User: How can a nanobody cover a largely helical surface where greasy side chains sit among charges and histidines, without burying polar groups unpaired? The target is a DUF2384 domain-containing protein from Pseudomonadota.

Target sequence: MLLMMQFDELGYLRSRVEARCASLGIGEERTDAMLDAGFGTSAKATETRLRIVDEMLMLVTDVFGVGRGADWLRHHGETFGGATPLDLATGGLSGVRRVRDHLRILHDVLAD

Starting nanobody: EVQLVESGGGLVQAGGSLRLSCVASGINFGFDYAAWYRQPPGNERDWVATIRGERLDYADSVKGRFTVSRDNAKNTLYLQMNSLEPEDTATYYCWDYLWEIWGQGTLVTVSS

In silico complex, binder last:
């Protein structure tokens, strides 16, 4: 029961992330790369990455909206050394965190 | 890719007015977090005004004389400059904090 509820929560969260990626024009392969914690990764590390990706995608839509958010994810800016936010997010946990943290700053600035 | 182009500069008598425009191309921009800067001849680039969501901030030297605004339907940021003084002579640049892009500048010359 508890394990089924825990898996159901992660399944729900993954489904939400997949739906948001689709709305941003992110293909299935890149979505899977963004969520793929790699071979041998713990359930905790997989959950951590999924939650960070979920927050990042929410912030993209909050700051930019869906249309501009899709464009921003593919934009080569100075903040990420010429890498796109999407490339960083698909490259590893540290990249996803960098993008999420930057978006938190932008969100806070605009909320003020 | 994404570009910002300033226009509206020129030669004007002290006490006069000018309206600068900054037009974005390549992407639907929004100008939700953007600024005007100016660089007087032979000097460093100085902050003039910022638009941040609904908040507007101005440098003390221009407060009450300059107004920043935007028209998202036209993908344009504006700077209305009134009661111009010779010390307002500079190249004016627009900057977008979300996309991290400078325009190329438009020269304003205020004669006594």
């Amino acid at each position: 029961m508890l394990l089924m509820m825990q898996f159901d929560e992660l399944g729900y969260l993954r489904s939400r992330v997949e739906a948001r990626c689709a709305s941003l024009g992110i293909g299935e392969e890149r979505t899977d790369a963004m969520l793929d914690a790699g071979f041998g990764t713990s359930a905790k590390a997989t959950e951590t990455r999924l939650r960070i990706v979920d927050e990042m995608l929410m912030l993209v839509t909050d700051v930019f909206g869906v249309g501009r958010g899709a464009d921003w994810l593919r934009h080569h800016g100075e903040t990420f050394g010429g890498a796109t936010p999407l490339d960083l997010a698909t490259g590893g946990l540290s990249g996803v965190r960098r993008v999420r943290d930057h978006l938190r700053i932008l969100h806070d600035v605009l909320a003020d | 890719e994404v570009q910002l182009v300033e226009s509206g500069g020129g030669l004007v008598q002290a006490g006069g007015s000018l309206r600068l425009s900054c037009v974005a191309s390549g992407i639907n921009f929004g100008f939700d977090y953007a600024a005007w800067y100016r660089q007087p001849p032979g000097n460093e680039r100085d902050w003039v005004a910022t638009i941040r969501g609904e908040r507007l901030d101005y440098a003390d030297s221009v407060k009450g004389r300059f107004t920043v605004s935007r028209d998202n339907a036209k993908n344009t940021l504006y700077l209305q400059m009134n009661s111009l003084e010779p010390e307002d002579t500079a190249t004016y640049y627009c900057w977008d904090y979300l996309w991290e892009i400078w325009g190329q500048g438009t020269l304003v010359t205020v004669s006594s």

Advisor: It has to match the chemistry patch by patch. The target's helices present hydrophobic F64, W72, L106, V109 and L110 alongside charged R68 and D71, while its loops supply H75, H76, T79 and D112. All structures and binding effects here are computed predictions, not measurements. Numbering runs sequentially along each chain, without an antibody scheme.

User: The starting nanobody is our working design. What happens in a round with R55K and L98Q?

Advisor: R55 in CDR2 has no steady contact, while L98 in CDR3 packs against target F64 and L106 and makes a backbone hydrogen bond with W72. Predicted binding is much weaker, with no reliable pose, and both edits are dropped. A polar amide may suit that greasy patch poorly, though this round cannot separate the edits.

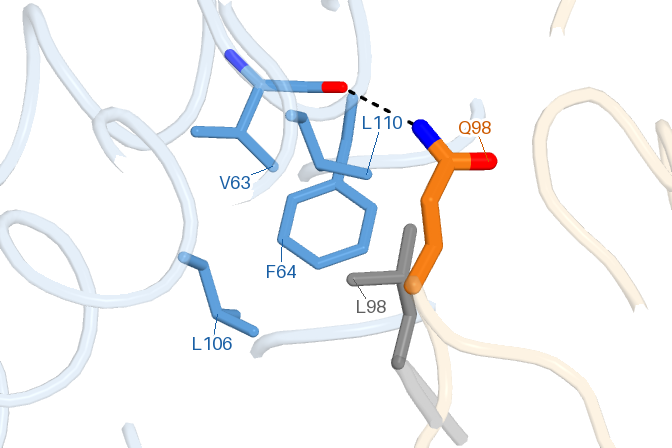
L98Q near target V63, F64, L106 and L110, with the old side chain gray, the new one orange and target residues blue. Dashes in these pictures mark polar contacts in a single prediction; only those that persist from model to model count as bonds in the text.

User: What about W99Y in CDR3?

Advisor: W99 lies against target F64, D71, W72 and H75, with a backbone hydrogen bond to H75. Tyrosine gives weaker predicted binding and an uncertain pose, so W99 stays. Its hydroxyl may lack a partner here.

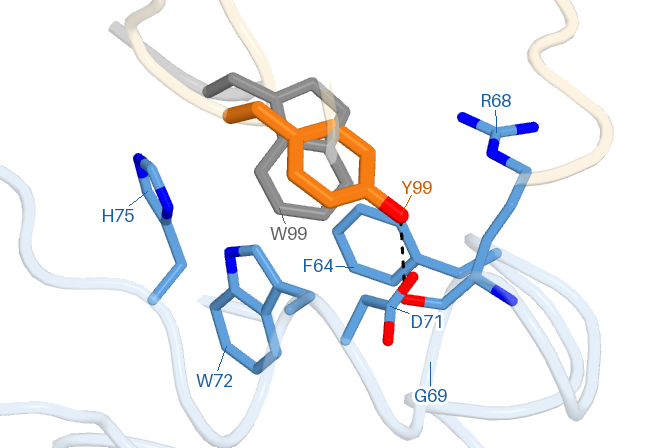
W99Y with target F64, D71, W72 and H75.

User: And R55K alone?

Advisor: R55 has no lasting hold on the target, and predicted binding is about the same after the edit. K55 touches target D112 but is not adopted. This points to L98Q as the likely cause of the first round's loss.

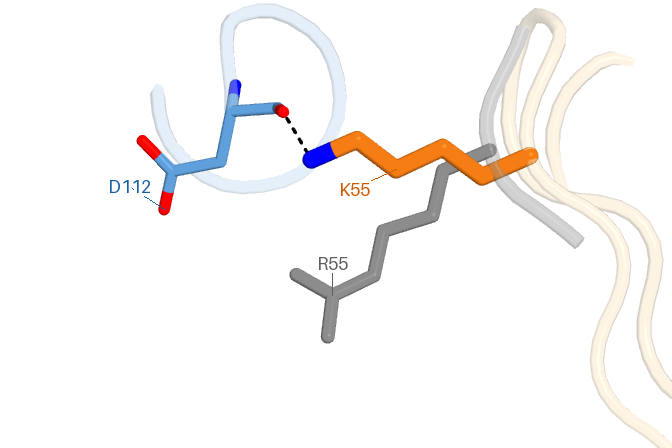
R55K beside target D112.

User: How does I27N fare in CDR1?

Advisor: I27 rests against target D71. Predicted binding hardly changes, so the working design stands. N27 hydrogen-bonds to D71, but binder F29 loses its backbone hydrogen bond with target R68, and the two may cancel.

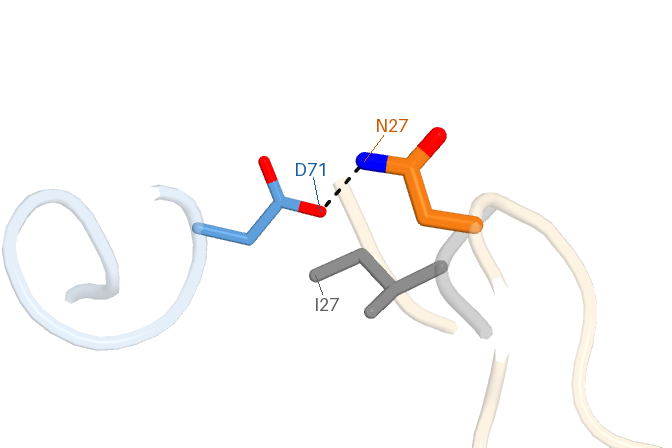
I27N beside target D71.

User: What does E100K do in CDR3?

Advisor: E100 sits against target T79, hydrogen-bonding to it and to the backbone of E78 and T79. With lysine, predicted binding is far weaker and no dependable pose emerges, so the edit is discarded. A carboxylate accepts hydrogen bonds, a job that lysine's ammonium group presumably cannot take over.

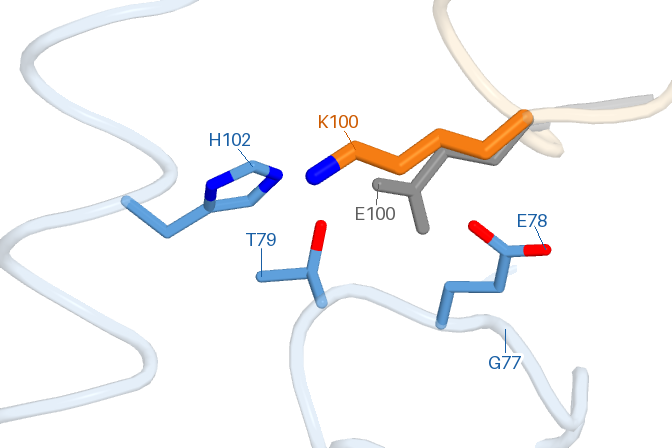
E100K overlaid on the earlier pose, with target G77, E78, T79 and H102.

User: Suppose D32L and W99F come together?

Advisor: D32 in CDR1 forms a salt bridge with target R68, and W99 covers target F64, D71, W72 and H75. Predicted binding is stronger, and both edits enter the working design. L32 grazes target V63 and L110, while F99 keeps D71, W72 and H75. Binder N28 gains a backbone hydrogen bond with target R68, and E100 now touches target G77. Less polar side chains may fit better, but neither edit can claim the credit alone.

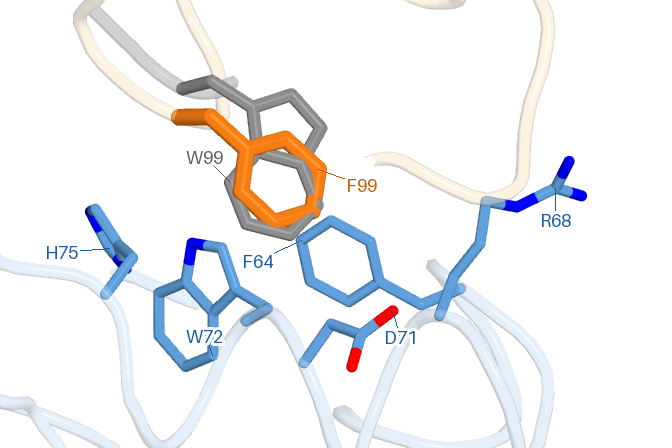
W99F with target F64, R68, D71, W72 and H75.

User: What about Y33K in CDR1?

Advisor: Y33 leans on target V109. The edit makes predicted binding stronger and is kept. K33 lies along target V109 and L110 and hydrogen-bonds to the V109 backbone. Lysine plausibly suits this helix end because its carbon chain covers hydrophobic groups while its tip reaches a carbonyl.

Elsewhere, binder E1 engages target H76 and L32 meets target R68. Binder R52 leaves target V109, and L98 loses target L106 and its hydrogen bond with W72.

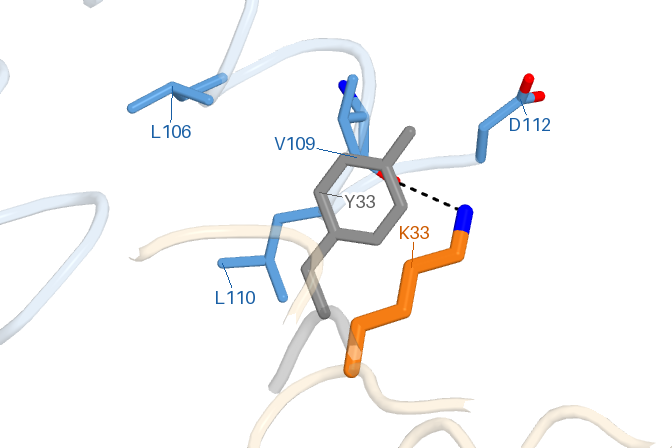
Y33K with target L106, V109, L110 and D112.

User: How does E100V turn out?

Advisor: E100 now hydrogen-bonds to target T79 and H102 and touches L106. Valine leaves predicted binding much weaker, without a trustworthy pose, and is rejected. It could offer hydrophobic contact, but its side chain makes no hydrogen bonds, which probably matters more.

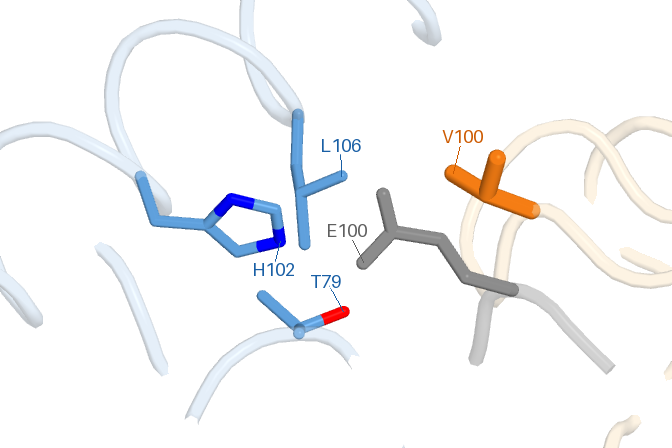
E100V with target T79, H102 and L106.

User: And N28Y with E100Y?

Advisor: N28 in CDR1 only brushes target R68, while E100 bonds to target T79 and H102 beside L106. Predicted binding becomes far weaker, the pose is unresolved, and neither edit stays. Losing glutamate could explain this, given the earlier rounds, but Y28 may contribute.

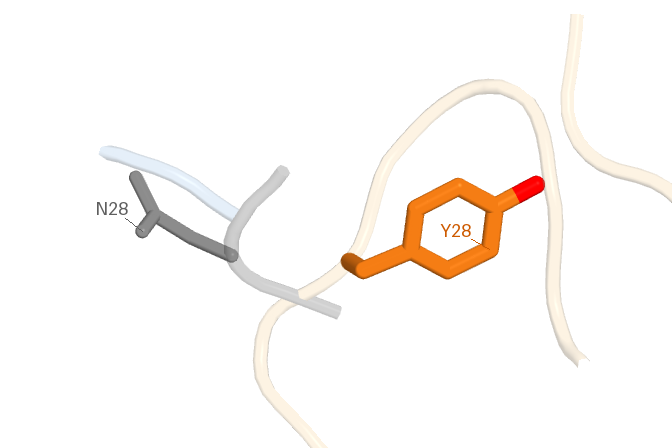
N28Y overlaid on the earlier pose, with no target residue near enough to draw.

User: What comes of F29I with R52I?

Advisor: F29 in CDR1 skims target R68. R52 in CDR2 contacts target L110 and D112 and hydrogen-bonds to the backbone of L110 and A111. Predicted binding is essentially unchanged, so the pair is set aside.

The pose shifts: I29 makes a backbone hydrogen bond with target R68, and I52 meets target V109. Binder I27 picks up target D71, and R55 reaches target D112 and the V109 backbone, while E1 loses target H76 and L32 loses R68. These gains and losses seem to balance.

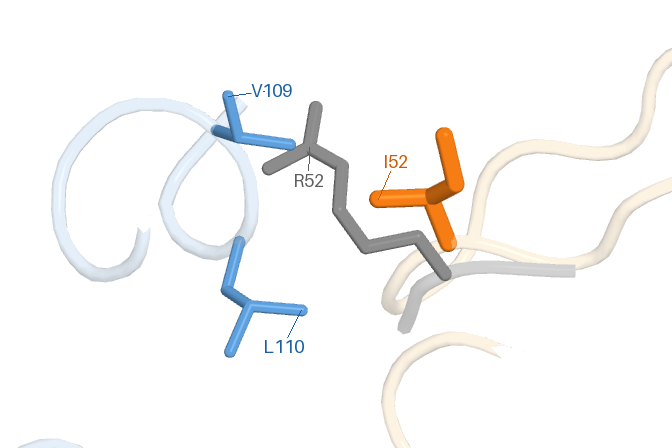
R52I near target V109 and L110, with the old binder overlaid on the new pose.

User: What about G53R in CDR2?

Advisor: G53 makes no steady target contact. Predicted binding is stronger with arginine, which joins the working design. R53 makes no steady contact either, and binder R52 loses its hydrogen bonds to the backbone of target L110 and A111. The contacts do not explain the gain.

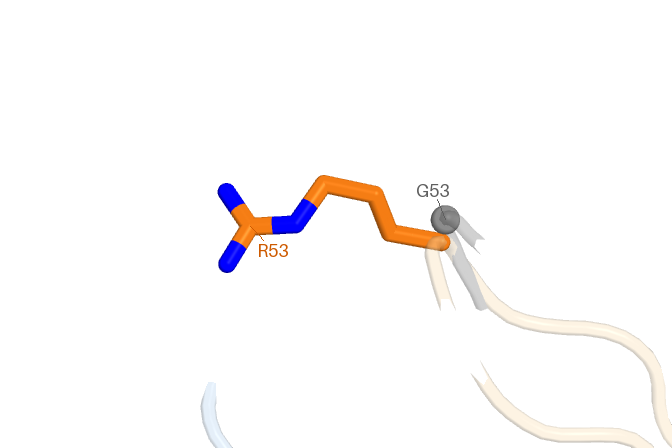
G53R, with no target residue near enough to draw.

User: What does L32R do?

Advisor: L32 packs against target R68. Much weaker predicted binding follows, with no settled pose, so leucine remains. Repulsion between the two arginines is a likely reason.

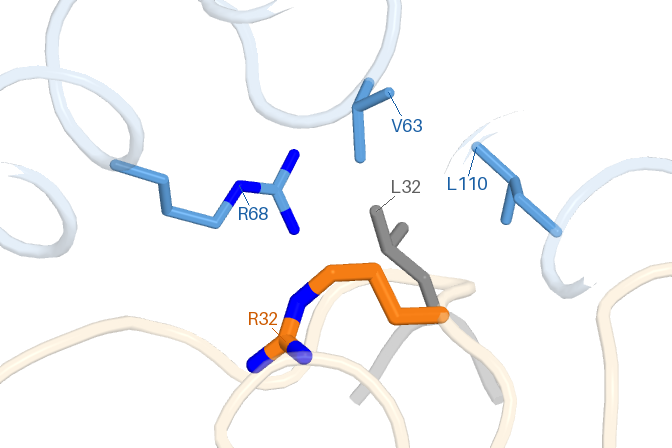
L32R overlaid on the earlier pose, with target V63, R68 and L110.

User: And G30A in CDR1?

Advisor: G30 hydrogen-bonds through its backbone to target R68. The added methyl makes predicted binding far weaker and leaves the pose in doubt, so G30 stays. The loop may need a backbone shape that favors glycine, or there may be no room for a side chain.

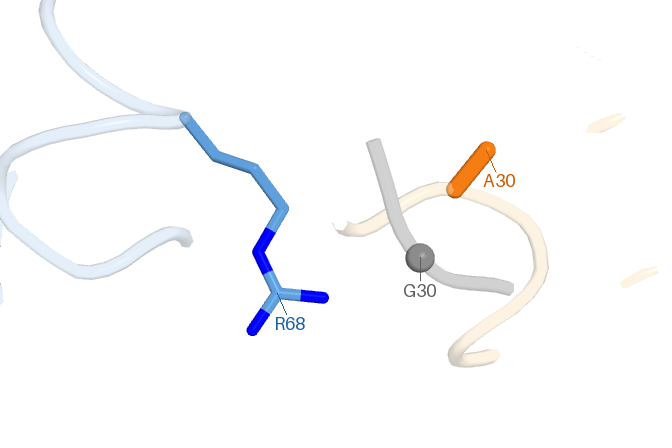
G30A overlaid on the earlier pose, with target R68.

User: How about K33F with E100D?

Advisor: K33 lies on target V109, bonds to its backbone and now forms a salt bridge with D112. E100 bonds to target T79 and H102 and rests against H102 and L106. Predicted binding is much weaker, no credible pose appears, and the pair is dropped. Phenylalanine cannot make lysine's polar contacts, and aspartate may be too short, but either could be responsible.

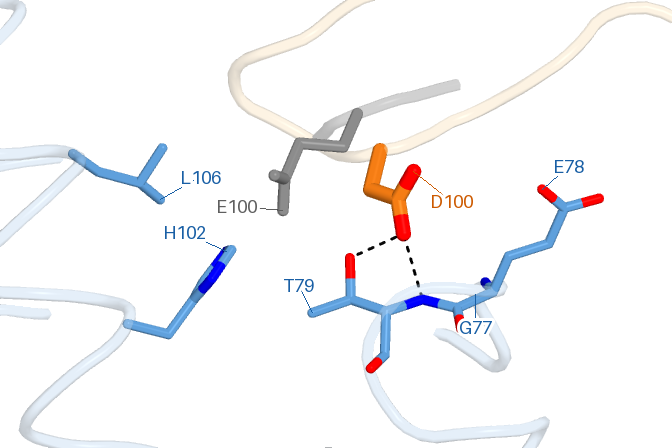
E100D with target G77, E78, T79, H102 and L106.

User: What happens with G30N and K33Y?

Advisor: G30 bonds to target R68 through its backbone, and K33 engages target V109 and D112. The pair yields far weaker predicted binding and no clear pose, and is not kept. As with alanine, giving position 30 a side chain may be enough, though lysine's charge is lost too.

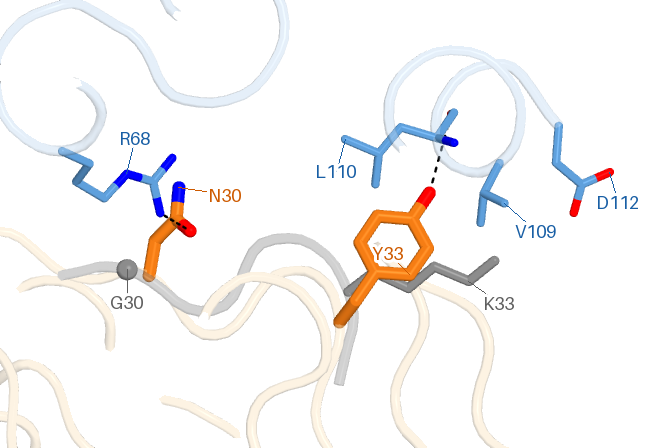
K33Y and G30N with target R68, V109, L110 and D112.

User: And K33N?

Advisor: K33 spans the target's V109 side chain, V109 backbone and D112 carboxylate. With asparagine, predicted binding is much weaker and the pose unreliable, so lysine stays. Asparagine can donate hydrogen bonds, but probably lacks the reach and charge this spot favors.

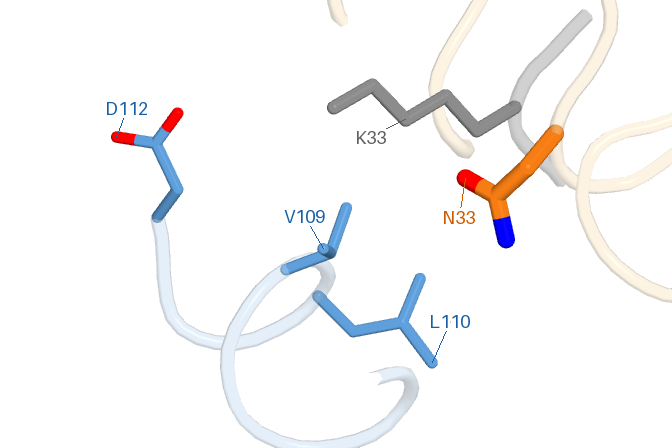
K33N with target V109, L110 and D112.

User: What about N28D with I101L?

Advisor: N28 now sits against target G67, and I101 in CDR3 against target H75. Predicted binding is weaker, leaving the working design as it is. L101 still meets H75, whereas D28 loses G67 and only grazes target R68. An acid may be unwelcome near target D71, although the edits are not separated.

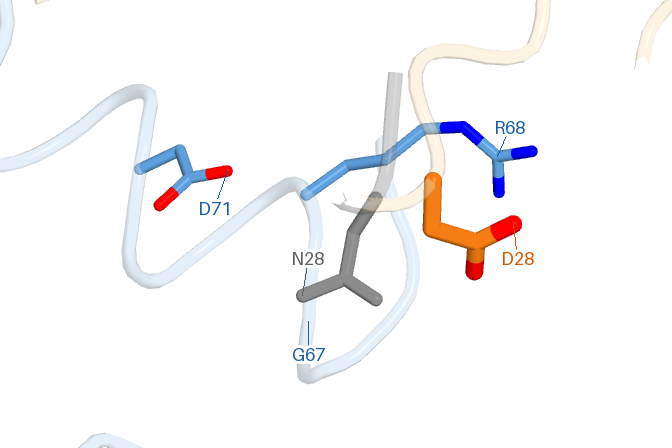
N28D with target G67, R68 and D71.

User: How does N28Q do?

Advisor: N28 nestles against target G67. The longer amide gives weaker predicted binding and is not adopted. Q28 makes a backbone hydrogen bond with target D71 instead, and binder E1 loses a hydrogen bond to target H75. The extra length may disturb the fit, so a new bond need not mean a net gain.

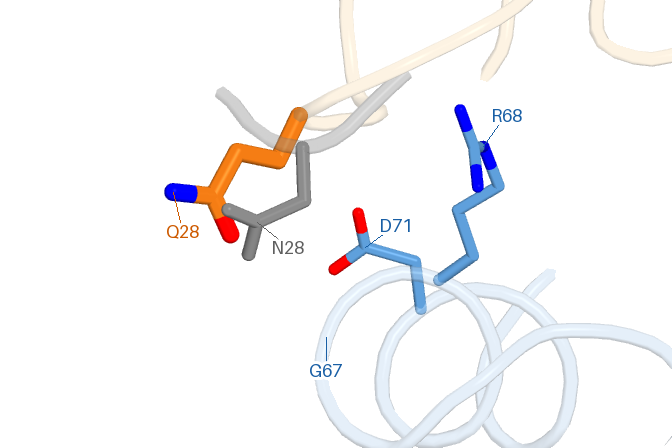
N28Q with target G67, R68 and D71.

User: And K33Y alone?

Advisor: K33 holds target V109 and pairs with D112. Restoring tyrosine makes predicted binding far weaker, with no convincing pose, so K33 remains. Losing the salt bridge probably contributes. Yet earlier designs hold a pose with tyrosine, and this variant differs from one of them only by G53R, suggesting that the cost depends on context.

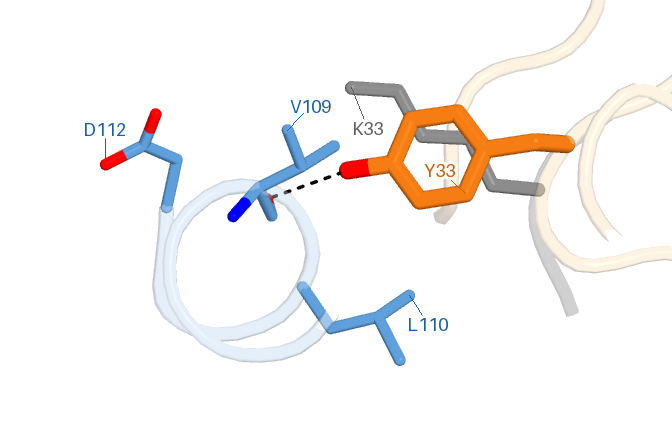
K33Y with target V109, L110 and D112.

User: Which design comes out best overall?

Advisor: The one carrying D32L, Y33K, G53R and W99F. Its predicted binding is much stronger than the starting nanobody's, and its interface is modelled with confidence.

Final nanobody: EVQLVESGGGLVQAGGSLRLSCVASGINFGFLKAAWYRQPPGNERDWVATIRRERLDYADSVKGRFTVSRDNAKNTLYLQMNSLEPEDTATYYCWDYLFEIWGQGTLVTVSS

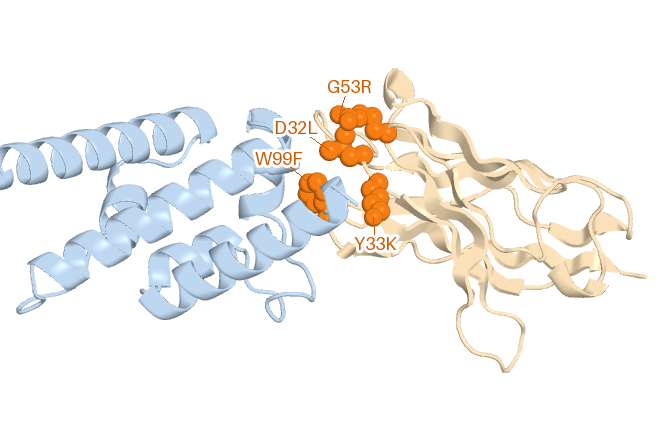
The final complex, with the target pale blue, the binder pale orange and side chains that differ from the start as orange spheres.

User: So what does this target want from a binder?

Advisor: The predictions favor a hydrophobic CDR3 core flanked by well-placed polar groups. Binder L98 covers target V63, F64 and L110, and F99 meets target F64, D71, W72 and H75. Binder Y97 and I101 extend the cover to target V109 and H75, respectively. Next to this core, they favor glutamate at binder position 100, accepting hydrogen bonds from target T79 and H102.

In CDR1, they favor a long, positive lysine at 33 for target V109 and D112, glycine at 30 and leucine at 32 beside target R68, and a compact asparagine at 28 against target G67. Binder E1 and R52 add contacts at target H75, H76 and D112, though R52 appears replaceable. R53 is favored for reasons the contacts do not reveal.

The predictions argue against tyrosine at 99, probably a polar side chain at 98, replacing E100 or K33, a side chain at 30, a positive charge at 32 and a longer amide at 28.